# Designing a Binder for the Acetyltransferase YdaF

The target is the ribosomal N-acetyltransferase YdaF from *Avibacterium*, or possibly one domain of it. Enzymes of this family transfer an acetyl group from acetyl-CoA to another molecule.

Target sequence: MSIDAQPNEQAARQLLQQWASVSDPYYLAIIDKATQKAVGLFSLMRIDPKNRTIEMGWVIYSESLKHSRVATEAQFLAMQYVFETLHYRRYEWKCDSLNQPSFNAAKRLGFQFEGIFRRALVYKGRNRDTAWFSMLQEEWQAMKPKFQRWLSADNFDATGRQLRSLQDC

The binder is a minibinder of 80 residues, built from short helices and one strand.

Starting design: MTLKELFEKLAKEGKIITSEDDDRKVYLYFLKDLNEIPPPDQELIIDLIFEDEDFKKKFFKALKEYLENGIDPQDVFFEI

The predicted pose of the binder on its target:
Amino acid sequence: MSIDAQPNEQAARQLLQQWASVSDPYYLAIIDKATQKAVGLFSLMRIDPKNRTIEMGWVIYSESLKHSRVATEAQFLAMQYVFETLHYRRYEWKCDSLNQPSFNAAKRLGFQFEGIFRRALVYKGRNRDTAWFSMLQEEWQAMKPKFQRWLSADNFDATGRQLRSLQDC
Amino acid sequence: MTLKELFEKLAKEGKIITSEDDDRKVYLYFLKDLNEIPPPDQELIIDLIFEDEDFKKKFFKALKEYLENGIDPQDVFFEI
């Protein structure tokens, strides 16, 4: 799909209105309740209602949001919506296989690694192998209470650091 | 209408994913619903998206890479 270049704020505003007419991807703004500002954006995409599979993608976090409680909460809300409101079976995460931060984020969030699609794309003069991850409906049932324990206020000290990791919850 | 009041109204209309837990810190807002609200309220939400300068810079860089090179945003900001 080809999209015109959107290098300035006015053109990006027009793009957001175009996105309002698109049913895939479903773009979601991540809004910080305290500041009432957008601090990130991601999407639910490659939506297959017949097989009930869906992808988390198009992820942009502000620097302050990266590795924060707020980023994990945003992912939790999206997972809960997918599995509990939409009743989907398979929730996917993809990234460039060289993207170690995204690879590690998927593992931390409870996605199961499935493999590498070799030479899936070419961009910027190189092959892009794609790492594939998924979370299944049954796995969400085990992950949900881990997220709830991790996000609880008593899991954070006075400086905002976690007392237990998500994996150990 | 303040931005807070607008989001509270949108939450009542089912247009925001949120949590009832009082220690939760985020909303998720579906952009697909943007055209379903009055234009002045649309401008408030659009202004909100571009108000945080750090996010705005990342958004425009990610958008540029996506349009020019087909790189998904999550792959724009890592080091090889």
């Amino acid at each position: 799909m080809s999209i015109d270049a959107q290098p300035n704020e006015q053109a990006a505003r027009q793009l957001l209105q175009q996105w309002a007419s698109v049913s895939d991807p479903y773009y979601l703004a991540i809004i910080d309740k305290a500041t009432q500002k957008a601090v990130g954006l991601f999407s639910l995409m490659r939506i297959d209602p017949k097989n009930r599979t869906i992808e988390m993608g198009w992820v942009i976090y502000s620097e302050s949001l990266k590795h924060s409680r707020v980023a994990t909460e945003a992912q939790f809300l999206a997972m809960q919506y997918v599995f509990e409101t939409l009743h989907y079976r398979r929730y996917e995460w993809k990234c460039d296989s060289l993207n170690q931060p995204s690879f590690n984020a998927a593992k931390r969030l409870g996605f199961q690694f499935e493999g590498i699609f070799r030479r899936a794309l070419v961009y910027k003069g190189r092959n892009r192998d794609t790492a594939w991850f998924s979370m299944l409906q049954e796995e969400w049932q085990a992950m949900k209470p881990k997220f709830q324990r991790w996000l609880s206020a008593d899991n954070f000290d006075a400086t905002g650091r976690q007392l237990r990791s998500l994996q150990d919850c | 209408m303040t931005l807070k009041e607008l989001f509270e109204k949108l939450a009542k209309e089912g247009k925001i994913i949120t949590s009832e837990d009082d220690d939760r810190k985020v909303y998720l807002y579906f952009l697909k619903d943007l055209n379903e609200i009055p234009p002045p309220d649309q401008e408030l939400i659009i202004d909100l998206i571009f108000e945080d300068e750090d996010f705005k810079k990342k958004f425009f860089k990610a958008l540029k890479e996506y349009l020019e090179n087909g790189i998904d945003p999550q792959d724009v900001f890592f080091e090889i």

Every structure here is a computed model, and every outcome is a model's judgment of the interface, not a laboratory measurement. Whether any of these designs really binds is unknown.

The site mixes greasy and charged surface. On the target's helices lie L16, W19, L77 and Y81, with the charged residues E9, R13, E63 and E73 among them. The target's strands add Y27, A29, I31, A38 and L41, and its loops add W58 and I60. In the starting design, the binder's strand (residues 26 to 30) runs along a target strand, with backbone hydrogen bonds from Y27 to the target's I31 and from Y29 to the target's A29. Helices 2, 3 and 4 cover the greasy surface nearby.

## Acidic contacts and the middle of helix 3

Trial 1 pairs two replacements, and the D47→G + D75→Y form of the binder is predicted to grip the target about as tightly as before. The parent sequence therefore stays as it is. D47, in helix 3, forms a salt bridge with the target's R13, and G47 has no steady contact. D75, in helix 5, forms a salt bridge with the target's R128 and hydrogen bonds with N99 and the backbone of D96; Y75 instead rests against the target's L121. Perhaps the new greasy contact offsets the lost polar ones, but the pair cannot show what each replacement does alone.

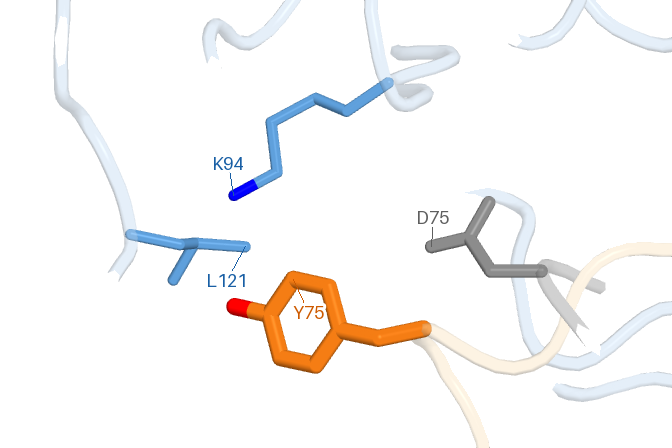
Close-up of D75→Y, with the old side chain in gray, the new one in orange and the target's K94 and L121 in blue, the old binder being laid onto the new pose. Each close-up shows one of several predicted models, with close polar atoms joined by dashes; the text counts only contacts that most of the models share.

Trial 2 turns to helix 3, where our model estimates that L48→I boosts binding. The replacement joins the parent sequence. L48 lies against the target's Q36, K37 and A38. I48 touches the target's I31 instead, and its backbone now hydrogen-bonds with the backbone of A38. That added backbone bond is a plausible reason for the gain.

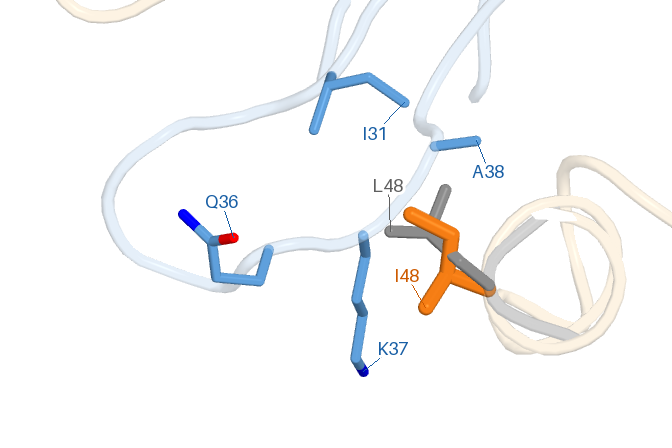
Close-up of L48→I beside the target's I31, Q36, K37 and A38.

## The start of helix 2

In trial 3, once L31→R is introduced, the binder becomes a much weaker binder by prediction, and the parent sequence is kept. L31 sits against the target's Y27 and shares a backbone hydrogen bond with it. R31 loses both contacts, and its backbone bonds to the target's Y26 instead. The likely cost is placing a positive charge where a greasy side chain had met an aromatic ring.

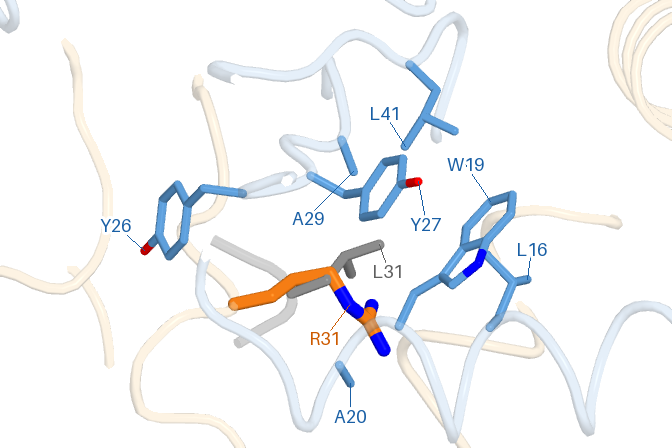
Close-up of L31→R, with the target's L16, W19, A20, Y26, Y27, A29 and L41 drawn.

Trial 4 tests the other long, positively charged side chain at this position. Model output for L31→K: strongly impaired binding to the target, as a prediction, so L31 remains. Unlike arginine, K31 keeps both the packing and the backbone bond with the target's Y27. It also touches A20 and Y26, and its side chain hydrogen-bonds to the backbone of W19 and V22. More contacts do not rescue it, which again suggests that a positive charge is poorly suited to this greasy spot.

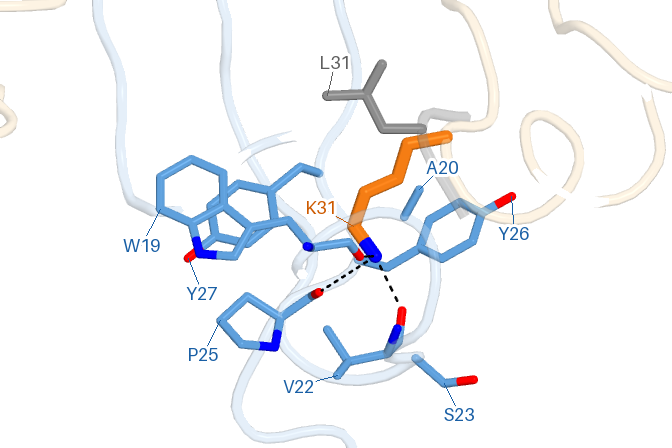
Close-up of L31→K, with the target's W19, A20, V22, S23, P25, Y26 and Y27 drawn.

## The loop after helix 4 and the binder's strand

Trial 5 examines N69→H + I71→Y. Predicted binding to the target is diminished by the pair, and the parent sequence stands. N69, in helix 4, and I71, in the loop that follows, both rest on the target's Y123. H69 has no steady contact, while Y71 stays on Y123 and adds a side-chain hydrogen bond to the backbone of K124. Elsewhere, Q74 loses its hydrogen bond to the backbone of the target's V59. The two replacements cannot be separated, so neither can be blamed.

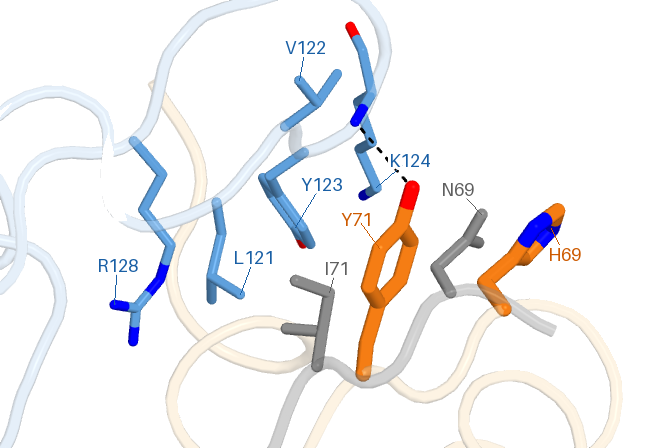
Close-up of I71→Y and N69→H near the target's L121, V122, Y123, K124 and R128.

Trial 6 moves to the strand, where the Y29→V form of the binder is predicted to grip the target less tightly. It is not carried forward. The backbone pairing with the target's A29 survives, and V29 even gains packing on the target's I31. The contacts at this position therefore do not explain the loss, though the missing aromatic ring may play a part.

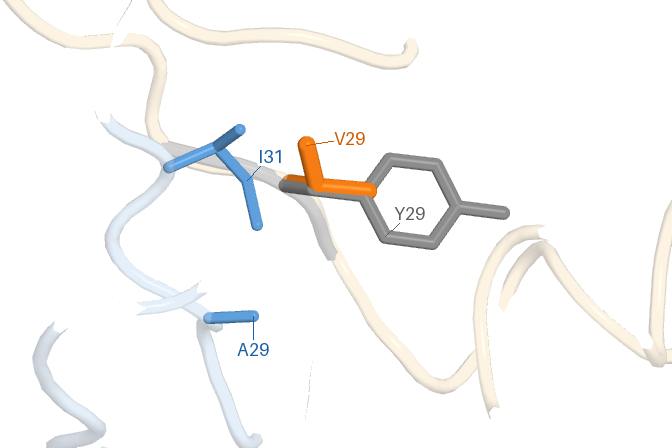
Close-up of Y29→V beside the target's A29 and I31.

For trial 7, our model estimates that L28→V diminishes binding, and L28 is retained. The binder's L28 reaches into a greasy pocket formed by the target's I30, F42, A74, L77 and A78. V28 loses I30 and A78, though it gains the target's own L28. The smaller side chain probably fills the pocket less well.

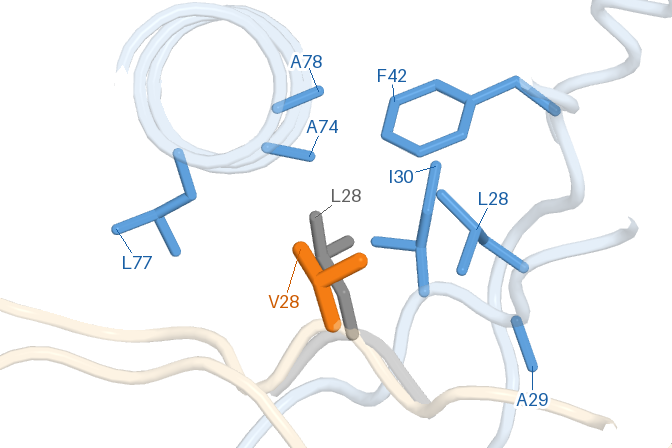
Close-up of L28→V in the pocket with the target's L28, A29, I30, F42, A74, L77 and A78.

## Helix 4, the chain end and helix 2

In trial 8, once F55→Y is introduced, the binder becomes a weaker binder by prediction, and F55 stays. F55, near the start of helix 4, lies against the target's V39, G40, L41 and I60. Y55 keeps all four neighbors and adds S62. What changes is mainly polarity: the extra hydroxyl group may sit uneasily in such greasy surroundings.

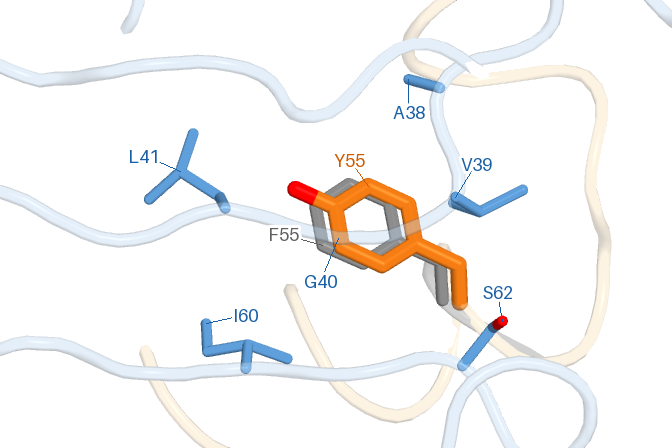
Close-up of F55→Y among the target's A38, V39, G40, L41, I60 and S62.

Trial 9 shortens two greasy side chains. Model output for F7→V + I80→V: impaired binding to the target, again as a prediction, and neither replacement is kept. F7, in helix 1, rests on the target's I31, whereas V7 makes only slight contact with Q36. I80, at the chain end, nestles among the target's V59, Y61, W93, S102 and A105, whereas V80 has little more than a brush with K66. Lost greasy contact is the likely cause, but its division between the two positions is unknown.

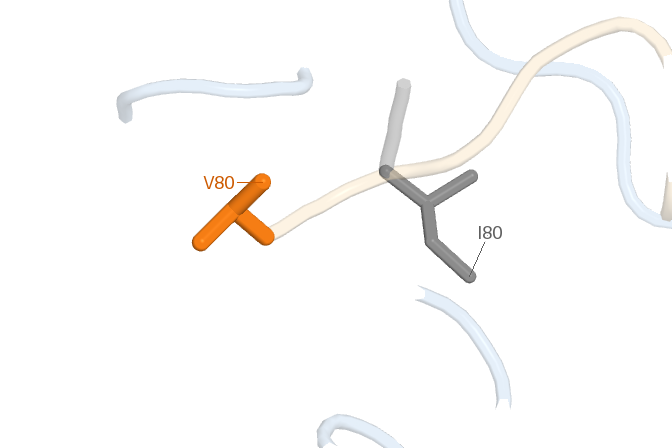
Close-up of I80→V, with the old binder laid onto the new pose and no target residue close enough to be drawn.

Trial 10 examines K32→L + I71→M. Predicted binding to the target is diminished by the pair, so the parent sequence is unchanged. K32, in helix 2, lies on the target's Y26. L32 keeps that contact and adds S21 and S23, while M71 stays on Y123 and adds K124. Both positions gain neighbors, so their contacts do not explain the loss. One possibility is that leucine gains little from facing two polar serines.

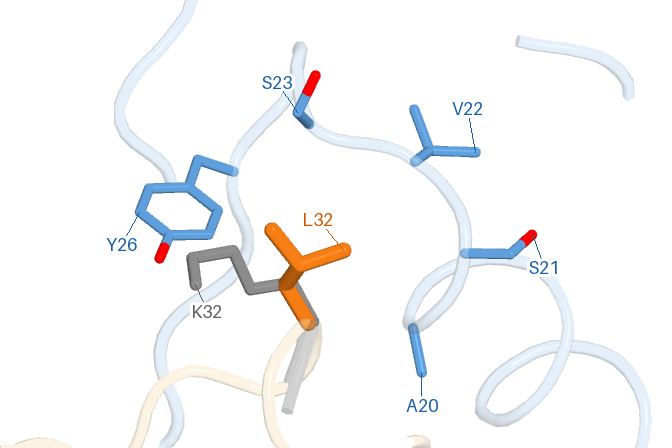
Close-up of K32→L near the target's A20, S21, V22, S23 and Y26.

## The strand, helix 3 and helix 4 revisited

Trial 11 returns to the strand and adds a change in helix 3. The Y29→F + Q42→R form of the binder is predicted to grip the target more tightly, and both replacements enter the parent sequence. F29 keeps the backbone pairing with the target's A29 and differs from tyrosine only in lacking the hydroxyl group. Q42 makes slight contact with the target's Q17, and R42 has no steady contact in this model. The contacts give no clear reason for the gain, nor do they show which replacement matters.

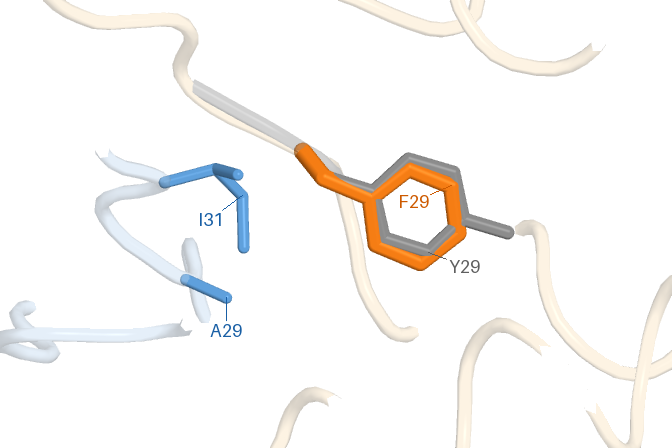
Close-up of Y29→F beside the target's A29 and I31.

In trial 12, our model estimates that I48→A leaves binding about the same, and I48 is kept. A48 no longer touches the target's I31, but its backbone bond to A38 remains. That bond may matter more here than the bulk of the side chain.

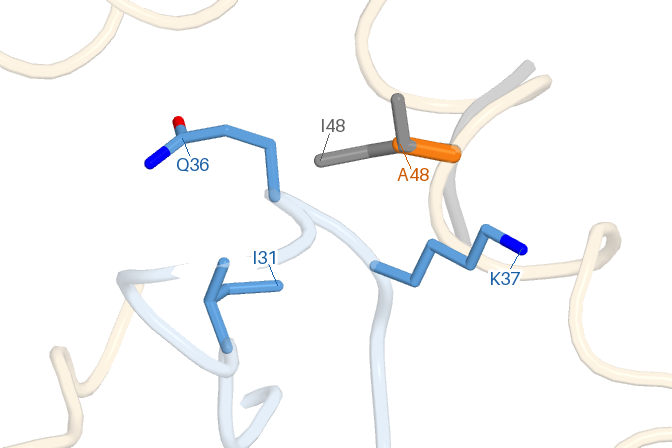
Close-up of I48→A near the target's I31, Q36 and K37.

In trial 13, once F55→P + I71→L is introduced, the binder becomes a much weaker binder by prediction, and the parent sequence is retained. P55 abandons the target's V39, G40 and L41, keeping only marginal contact with I60 and S62. L71 stays on Y123 but loses R128. Losing the large aromatic side chain at position 55 is a likely contributor, although the pairing leaves the share of I71→L open.

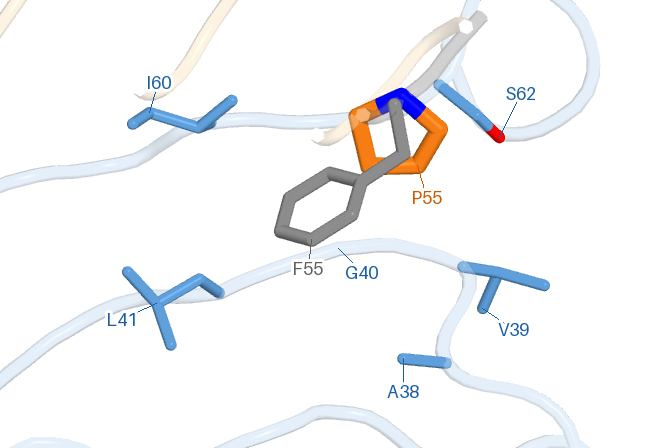
Close-up of F55→P among the target's A38, V39, G40, L41, I60 and S62.

Trial 14 combines a strand position with one in helix 4. Model output for Y27→I + F60→T: improved binding to the target, as a prediction, and both replacements are carried forward. I27 preserves the backbone pairing with the target's I31 and the packing on I31 and K33. F60 touches the target's A12, while T60 touches N8. Isoleucine suits a greasy partner such as I31, and threonine suits a polar one such as N8, but the trial does not divide the gain between them.

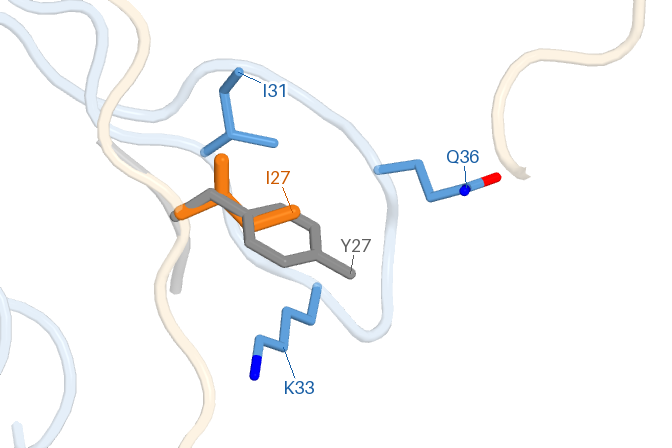
Close-up of Y27→I beside the target's I31, K33 and Q36.

Trial 15 examines I48→L, which restores the starting residue in the improved background. Predicted binding to the target is diminished by it, and I48 remains. L48 loses the target's I31 and the backbone bond to A38, keeping only faint contact with Q36, K37 and A38. The lost backbone bond is again a plausible reason.

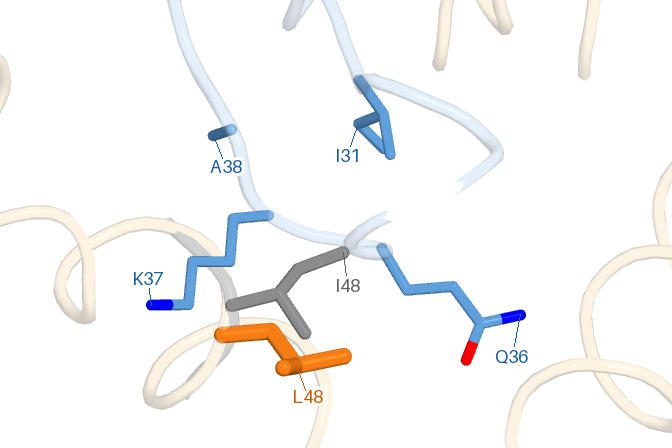
Close-up of I48→L near the target's I31, Q36, K37 and A38.

## The complete interface

The best design overall is the parent sequence as trial 14 leaves it, with Y27→I, Y29→F, Q42→R, L48→I and F60→T. Its predicted binding is far better than that of the starting design.

Final design: MTLKELFEKLAKEGKIITSEDDDRKVILFFLKDLNEIPPPDRELIIDIIFEDEDFKKKFTKALKEYLENGIDPQDVFFEI

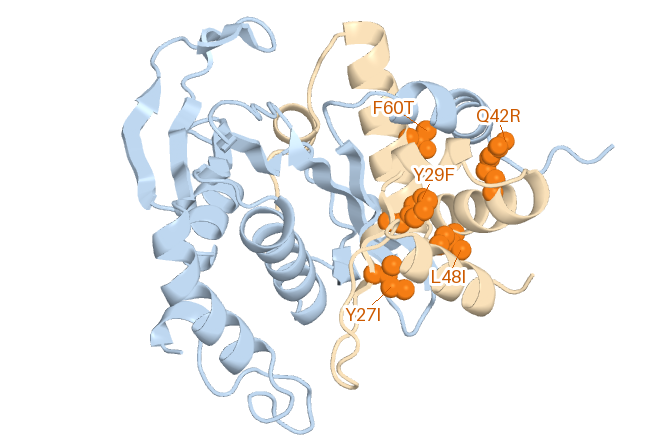
The whole final complex, with the target in pale blue, the binder in pale orange and the side chains that differ from the start as orange spheres.

## What this target wants from a binder

The predictions favor a strand that pairs with the target's backbone at A29 and I31, flanked by well-fitted greasy side chains. Position 28 favors leucine over the smaller valine in the pocket around the target's F42 and L77. Position 31 favors leucine near W19 and Y27, and both positively charged replacements there are best avoided. Position 55 favors phenylalanine against V39, G40, L41 and I60: tyrosine is predicted to be weaker, and proline fares much worse, though only in a pair.

Position 48 favors a residue that keeps the backbone bond to the target's A38. Isoleucine and alanine both do so, and leucine does not. At position 29, valine is disfavored and phenylalanine belongs to a favorable pair, so an aromatic residue is a sensible choice. Isoleucine at 27 and threonine at 60 are favored together, without proof for either alone.

Other lessons are looser. Shortening F7 and I80 together is unfavorable, so large greasy side chains look preferable there. Every replacement tried at I71 accompanies a loss, but always with a partner, so keeping isoleucine is only a cautious choice. The salt bridges from D47 to the target's R13 and from D75 to R128 look reasonable, yet removing both acids together while adding a tyrosine costs little in the predictions. Contact counts alone are a poor guide: lysine at 31 gains neighbors and still fares far worse.